Changes to a nanobody against a plasmid stabilization system protein

An arginine near the end of a helix, with a histidine beside it, marks the binding site on the plasmid stabilization system protein of Terriglobus roseus. All structures and binding effects described here were computed, and none was measured.

Target sequence: MAFPIELTRRAERDLAHIAKFVEVQLHQAASDWFVGLTDTILSLRHLPKRGSLVAGKSGRRQLFYGSKPHVYKVIYVVNDTAGKVTILQVRHGARRPIR

Starting nanobody: QVQLVESGGGLVQPGGSLRLSCAASRSLSPRDLMGWYRQAPGKERESVASHVGRREPVYADSVKGRFTISRDNAKNTVYLQMNSLKPEDTAVYYCTTVKSIYQPDSWGQGTQVTVSS

Structure prediction before any mutation:
Amino acid sequence: MAFPIELTRRAERDLAHIAKFVEVQLHQAASDWFVGLTDTILSLRHLPKRGSLVAGKSGRRQLFYGSKPHVYKVIYVVNDTAGKVTILQVRHGARRPIR
Amino acid sequence: QVQLVESGGGLVQPGGSLRLSCAASRSLSPRDLMGWYRQAPGKERESVASHVGRREPVYADSVKGRFTISRDNAKNTVYLQMNSLKPEDTAVYYCTTVKSIYQPDSWGQGTQVTVSS
């Protein structure tokens, strides 16, 4: 089943801020890079449960996009009953917690 | 709207191979999400493979290592190479495409693949 993808207002703001940041830093290369982020989100139409579960957050999943130093997390949930994917936020994924 | 026409299905013995093709009626962007679904009798339609942009293709666990999605943008065609076919792969295979999360997917009419002795 193709899952419709919905973005929260938070996720939309995140993408807008990232697009502006990337545009300011590298005009033409930035456009190609940002397209890859939106491709990552679109790819969740298929097999959305392939993203790893976020520890301590029931049902939340993540996919990563980019390479150091610009790695971002797409954080989302899959609602099987409603048959949709909801993108909750997109954030910089630089920090790894020390346990 | 984009019309998608699948071909290459048929009857094949277990262990055999088939290559499915999906021709689009107009130019496809490399950024279009292309995918293959299948539906076996009495079962729900399931995604088997997809590809968008420069990402690595994504495969269902049941077909990993046996199926390969590819595309030829010059011919506006997407392929599904199916190797080591099993009776469980018997289904109607559908090609799909979508340009953005805000638009509905386009679907082909399907091509039958039957894996049987």

Numbering is sequential along each chain, without an antibody scheme. In the starting model, the nanobody's CDR3 loop gathered around that arginine, target R45, while CDR1, CDR2 and the framework met target H46. Each mutant was built on, and compared with, the best design so far. Residues below are the nanobody's unless assigned to the target.

The first mutant, R55Y with Y102F and D105L, was strongly disfavored by the calculation. R55 in CDR2 had hydrogen-bonded to target T40, and in CDR3, Y102 had grazed the target while D105 formed a salt bridge with target R45. Leucine cannot supply that charge, but no reliable pose emerged to confirm the cause.

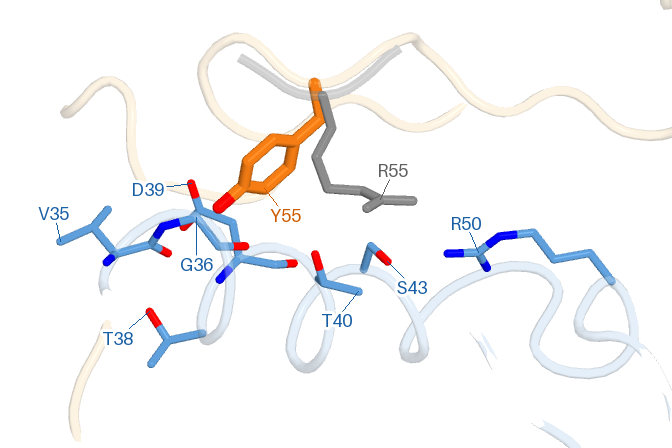
R55Y is overlaid on the earlier pose near target D39, T40 and R50, with the old side chain gray, the new one orange and target residues blue. In every panel, a dashed line is a polar contact in that particular model; the text goes by what most predictions agree on, which may be fewer bonds.

L33I in CDR1 with Y59I in CDR2 was predicted to diminish binding sharply. L33 had nestled against target L42, R45 and H46, whereas Y59 only brushed target L47. The complex could not be modelled with confidence; isoleucine, branching closer to the backbone, may have fitted poorly at 33.

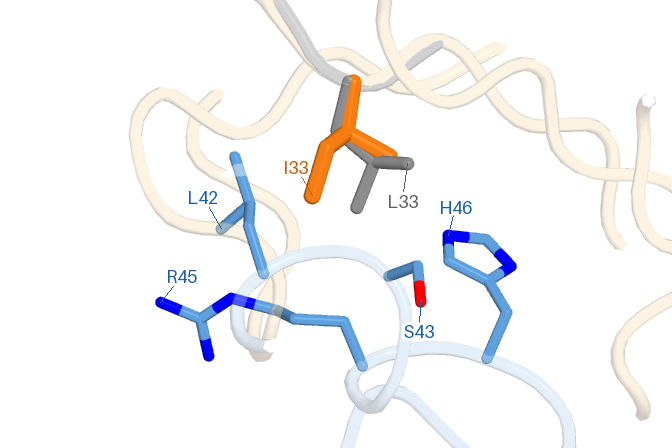
L33I is overlaid on the earlier pose beside target L42, R45 and H46.

The mutant carrying V52T and Y102H was far inferior by the score. V52 in CDR2 had rested on target D39 and S43. Threonine keeps valine's shape but adds a hydroxyl that may have lacked a partner, although the uncertain pose left this untested.

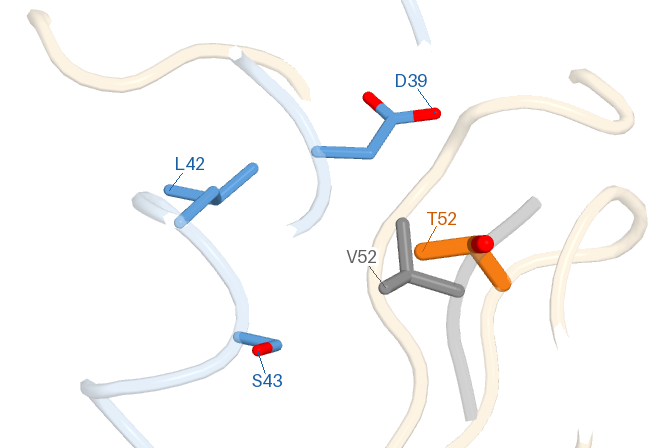
V52T is shown with target D39, L42 and S43.

R31N with V52P was expected to be a much weaker binder. R31 in CDR1 had lain against target V35, hydrogen-bonded to T38 and paired with the acidic D39. Asparagine lacks that reach and charge, and proline constrains the backbone. No dependable pose was found.

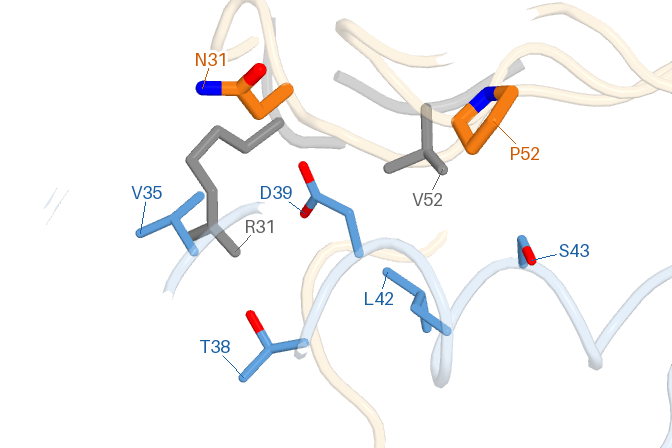
R31N and V52P are overlaid on the earlier pose near target V35, T38 and D39.

The calculation also heavily disfavored R31Y, S50L and V52A together, and could not place the mutant confidently. Tyrosine gave up the charge facing target D39, alanine shortened a packing side chain, and leucine added bulk where S50 in CDR2 had met target H46.

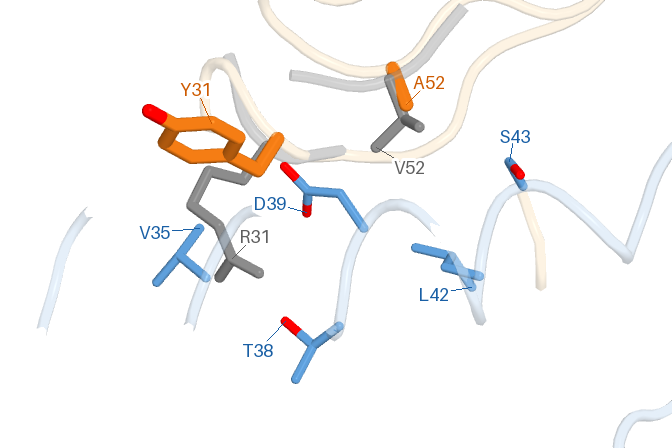
R31Y and V52A are overlaid on the earlier pose near target V35, D39 and S43.

L33K with R55K was predicted to diminish binding greatly. The pose was unresolved, but a lysine at 33 would bring positive charge close to target R45. Lysine at 55 would retain the like charge that arginine had held near target R50.

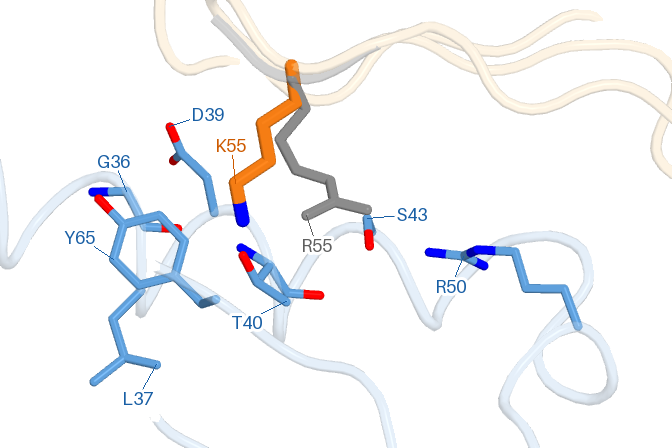
R55K is overlaid on the earlier pose near target D39, T40 and R50.

A mutant combining L33R, G35R and I101Y was far inferior by the score, with no credible pose. I101 in CDR3 had packed against target I5, L7 and L42, and G35 in CDR1 had skimmed target H46. The new arginines may have crowded or repelled target R45 and H46, so little could be concluded about the tyrosine.

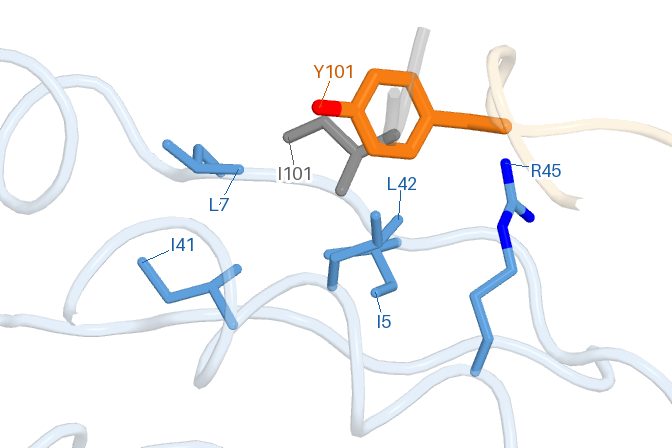
I101Y is overlaid on the earlier pose among target I5, L7 and L42.

R55N, I101W and D105E together were predicted to boost binding, and all were carried forward. Tryptophan kept the isoleucine's contacts and extended to target L15, T38 and I41, apparently filling a largely hydrophobic pocket more completely. N55 kept the hydrogen bond to target T40 without a positive charge near R50. The longer E105 retained the salt bridge to target R45, reached A2 and hydrogen-bonded to H46. V52 lost contact with target S43. No single change could be credited.

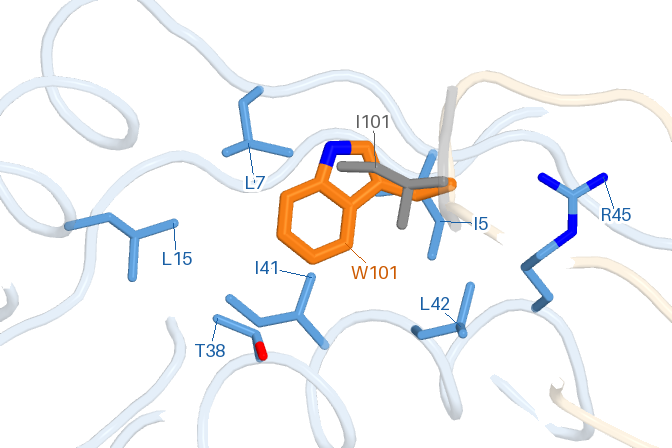
I101W is shown among target I5, L7, L15, T38, I41 and L42.

L33I, T96V and S100N made a mutant expected to bind far more weakly than this new best design. T96 and S100, both in CDR3, had made only glancing contact, while L33 had lain against target L42, S43, R45 and H46. No firm pose resulted, and the recurrence of L33I cast suspicion on it without isolating it.

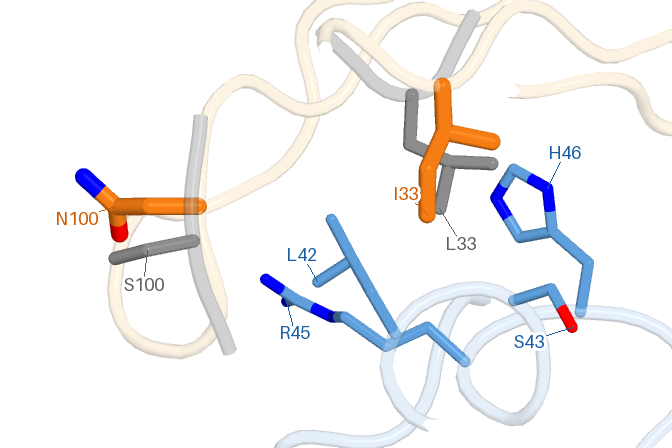
L33I and S100N are shown with target L42, R45 and H46.

Y59W with W101V was disfavored by the calculation. Position 59 still only brushed target L47. Valine kept contact with target I5, L7 and L42 but fell short of L15, T38 and I41, suggesting an underfilled pocket. Among other losses, R31 no longer hydrogen-bonded to target T38.

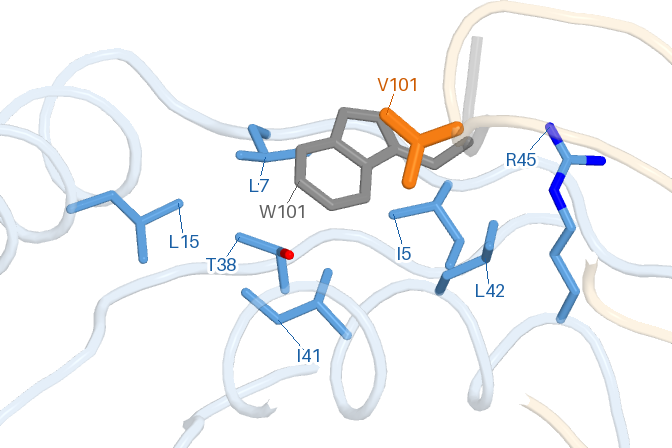
W101V is shown among target I5, L7, L15, T38, I41 and L42.

The mutant with P30N, V58A and Q103E was superior by the score and became the best design so far. Position 30 in CDR1 had no steady contact before or after. A58 in CDR2 kept target R50 but let go of L47, and E103 in CDR3 preserved a backbone hydrogen bond to target R45, whose charge may suit a nearby acid. S50 gained a hydrogen bond to target H46 as framework S47 lost one, V52 regained target S43, and R31 lost its bond to target T38. These mixed shifts did not clearly explain the gain.

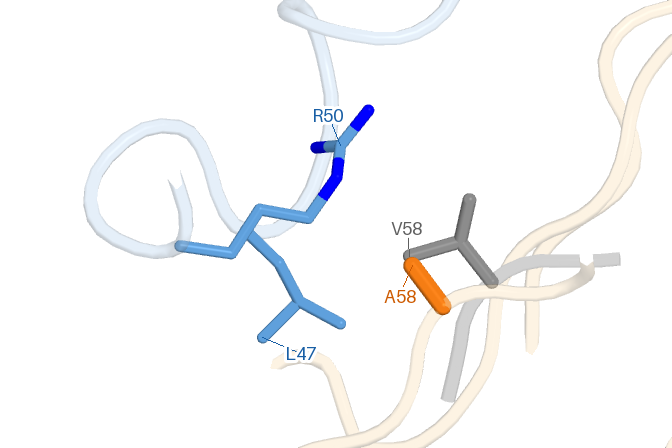
V58A is shown beside target L47 and R50.

L33M with Y102F was expected to be a weaker binder. Methionine touched the same target residues as leucine, and position 102 remained peripheral. However, S50 lost its hydrogen bond to target H46 and V98 in CDR3 left target R45, although framework Y37 gained a bond to target H46. The packing nearby may have been subtly disturbed.

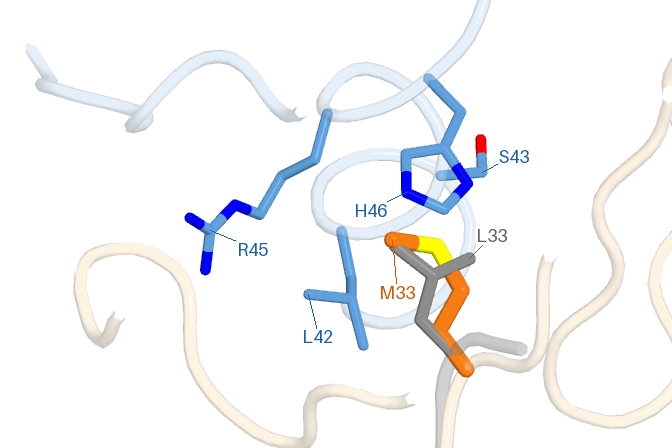
L33M is shown against target L42, S43, R45 and H46.

Together, S50V, N55D and S100Y were strongly disfavored by the calculation, which gave no trustworthy pose. Valine lacks the hydroxyl that S50 could offer target H46, and aspartate would put an acid near target D39. Tyrosine added bulk where S100 had formed a backbone hydrogen bond with target R45.

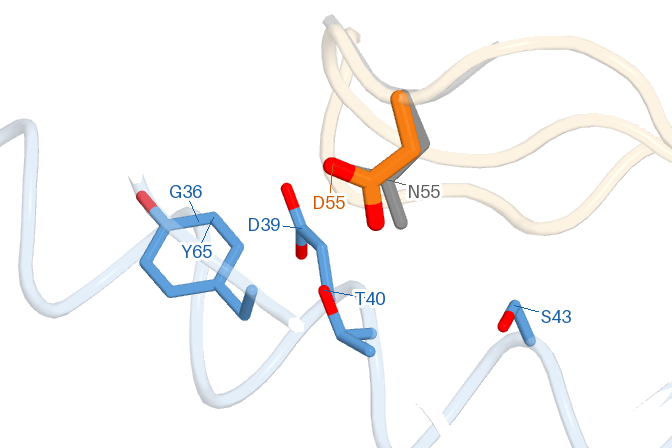
N55D is overlaid on the earlier pose near target D39 and T40.

G53N, A58D and T96P were predicted to diminish binding severely. G53 in CDR2 and T96 had been marginal contacts, and A58 had touched target R50. Aspartate might have paired with that arginine, but no convincing pose formed. Losing a glycine or adding a proline may have strained the backbone.

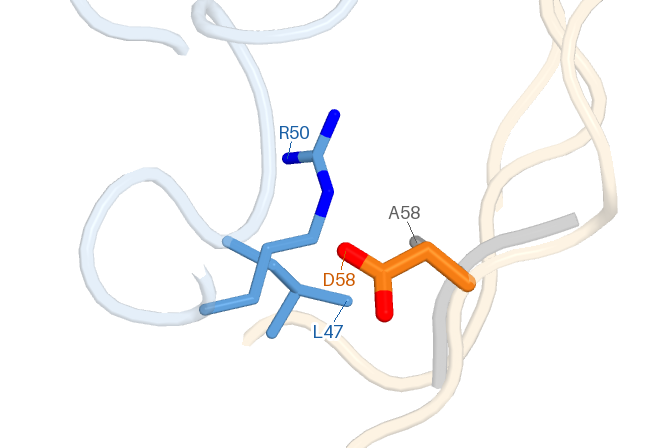
A58D is overlaid on the earlier pose beside target L47 and R50.

By the score, R31K with G35Q and T96R was greatly inferior. Lysine kept the charge that had paired with target D39, but the other changes put long side chains where small ones had skirted target H46. Crowding was plausible, though the pose was too uncertain to show it.

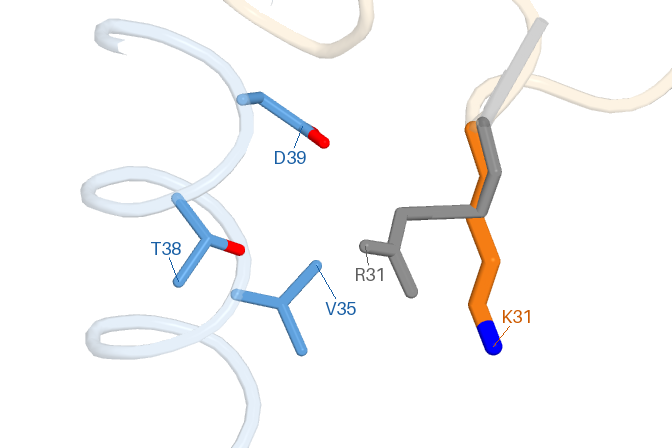
R31K is overlaid on the earlier pose near target V35, T38 and D39.

L33H, W101M and Y102A gave a mutant expected to be a much weaker binder, with no settled pose. It put a polar ring where leucine had packed against target L42, replaced the pocket-filling tryptophan with a flexible chain, and trimmed its lightly touching neighbor.

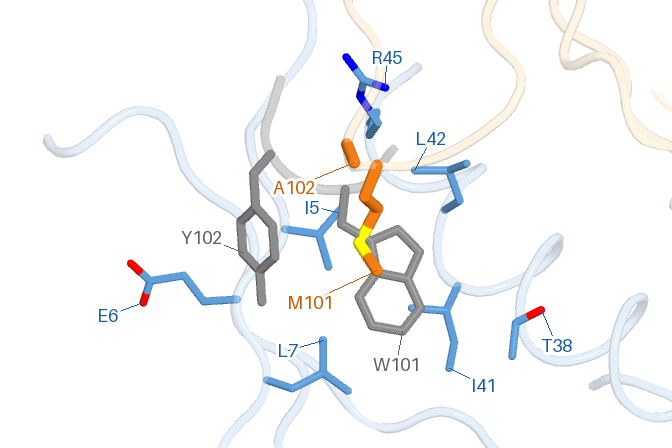
W101M and Y102A are shown near target I5, L7, I41 and L42.

N55L with W101L was predicted to leave binding about the same, and was not kept. L101 preserved the backbone-to-backbone hydrogen bond that W101 now made with target I5, but packed only against target I5 and L42. L55 exchanged the hydrogen bond to target T40 for packing against target D39, T40 and Y65. A gain at one position may have offset a loss at the other.

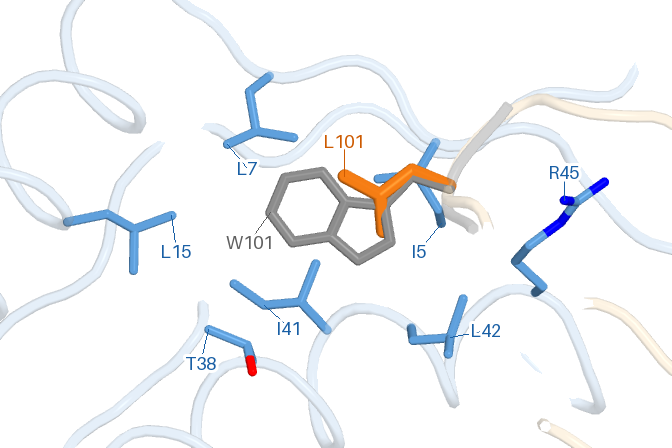
W101L is shown among target I5, L7, L15, T38, I41 and L42.

M34L in CDR1 with K99R in CDR3 was favored by the calculation, and both were kept. Before and after, position 34 only grazed target H46, and position 99 target L42. Elsewhere, Y37 gained a hydrogen bond to target H46 and E105 recovered its salt bridge with target R45, so the benefit was probably indirect.

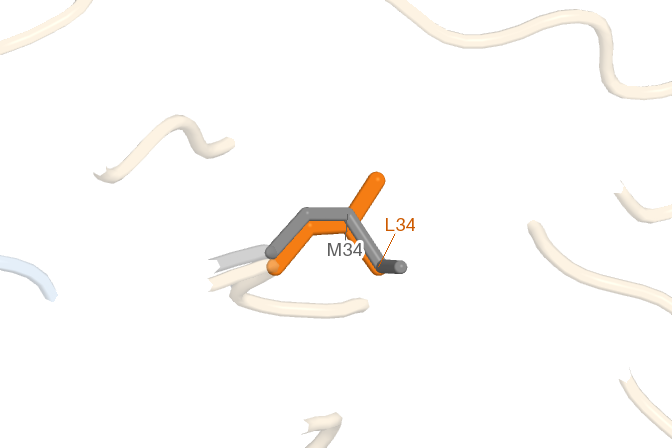
M34L is shown with no target residue close enough to draw.

This mutant was the best overall, carrying P30N, M34L, R55N, V58A, K99R, I101W, Q103E and D105E. Its interface was modelled with confidence, and it was expected to be a far stronger binder than the starting design.

Final nanobody: QVQLVESGGGLVQPGGSLRLSCAASRSLSNRDLLGWYRQAPGKERESVASHVGRNEPAYADSVKGRFTISRDNAKNTVYLQMNSLKPEDTAVYYCTTVRSWYEPESWGQGTQVTVSS

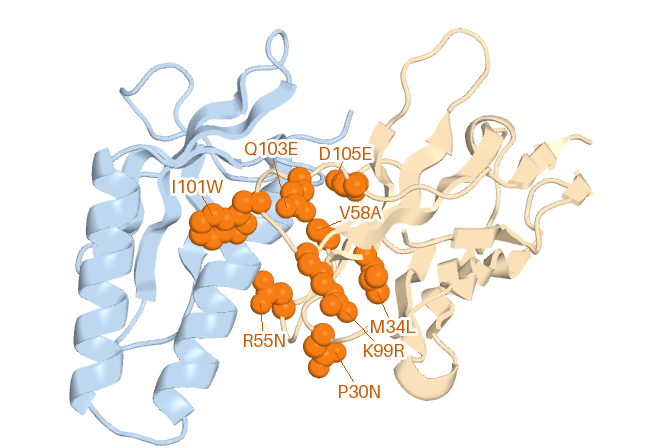
The final complex is shown with the target pale blue, the nanobody pale orange and the changed side chains as orange spheres.

Against this target, the predictions favored a large hydrophobic residue at 101, with tryptophan packing among target I5, L7, T38, I41 and L42, although leucine was tolerated alongside L55. They favored surrounding target R45 and H46 with leucine at 33, glutamate at 105, hydrogen bonds from Y37 and S50, and backbone bonds from 100 and 103. Along the target helix, they favored keeping R31 opposite D39, V52 against it, and asparagine or leucine at 55 near T40. Mutants that replaced R31, L33, S50 or V52, or altered G35 or T96 beside target H46, all fared worse, as did those with valine at 101. Because changes always came in groups, these preferences remain inferences from the predictions.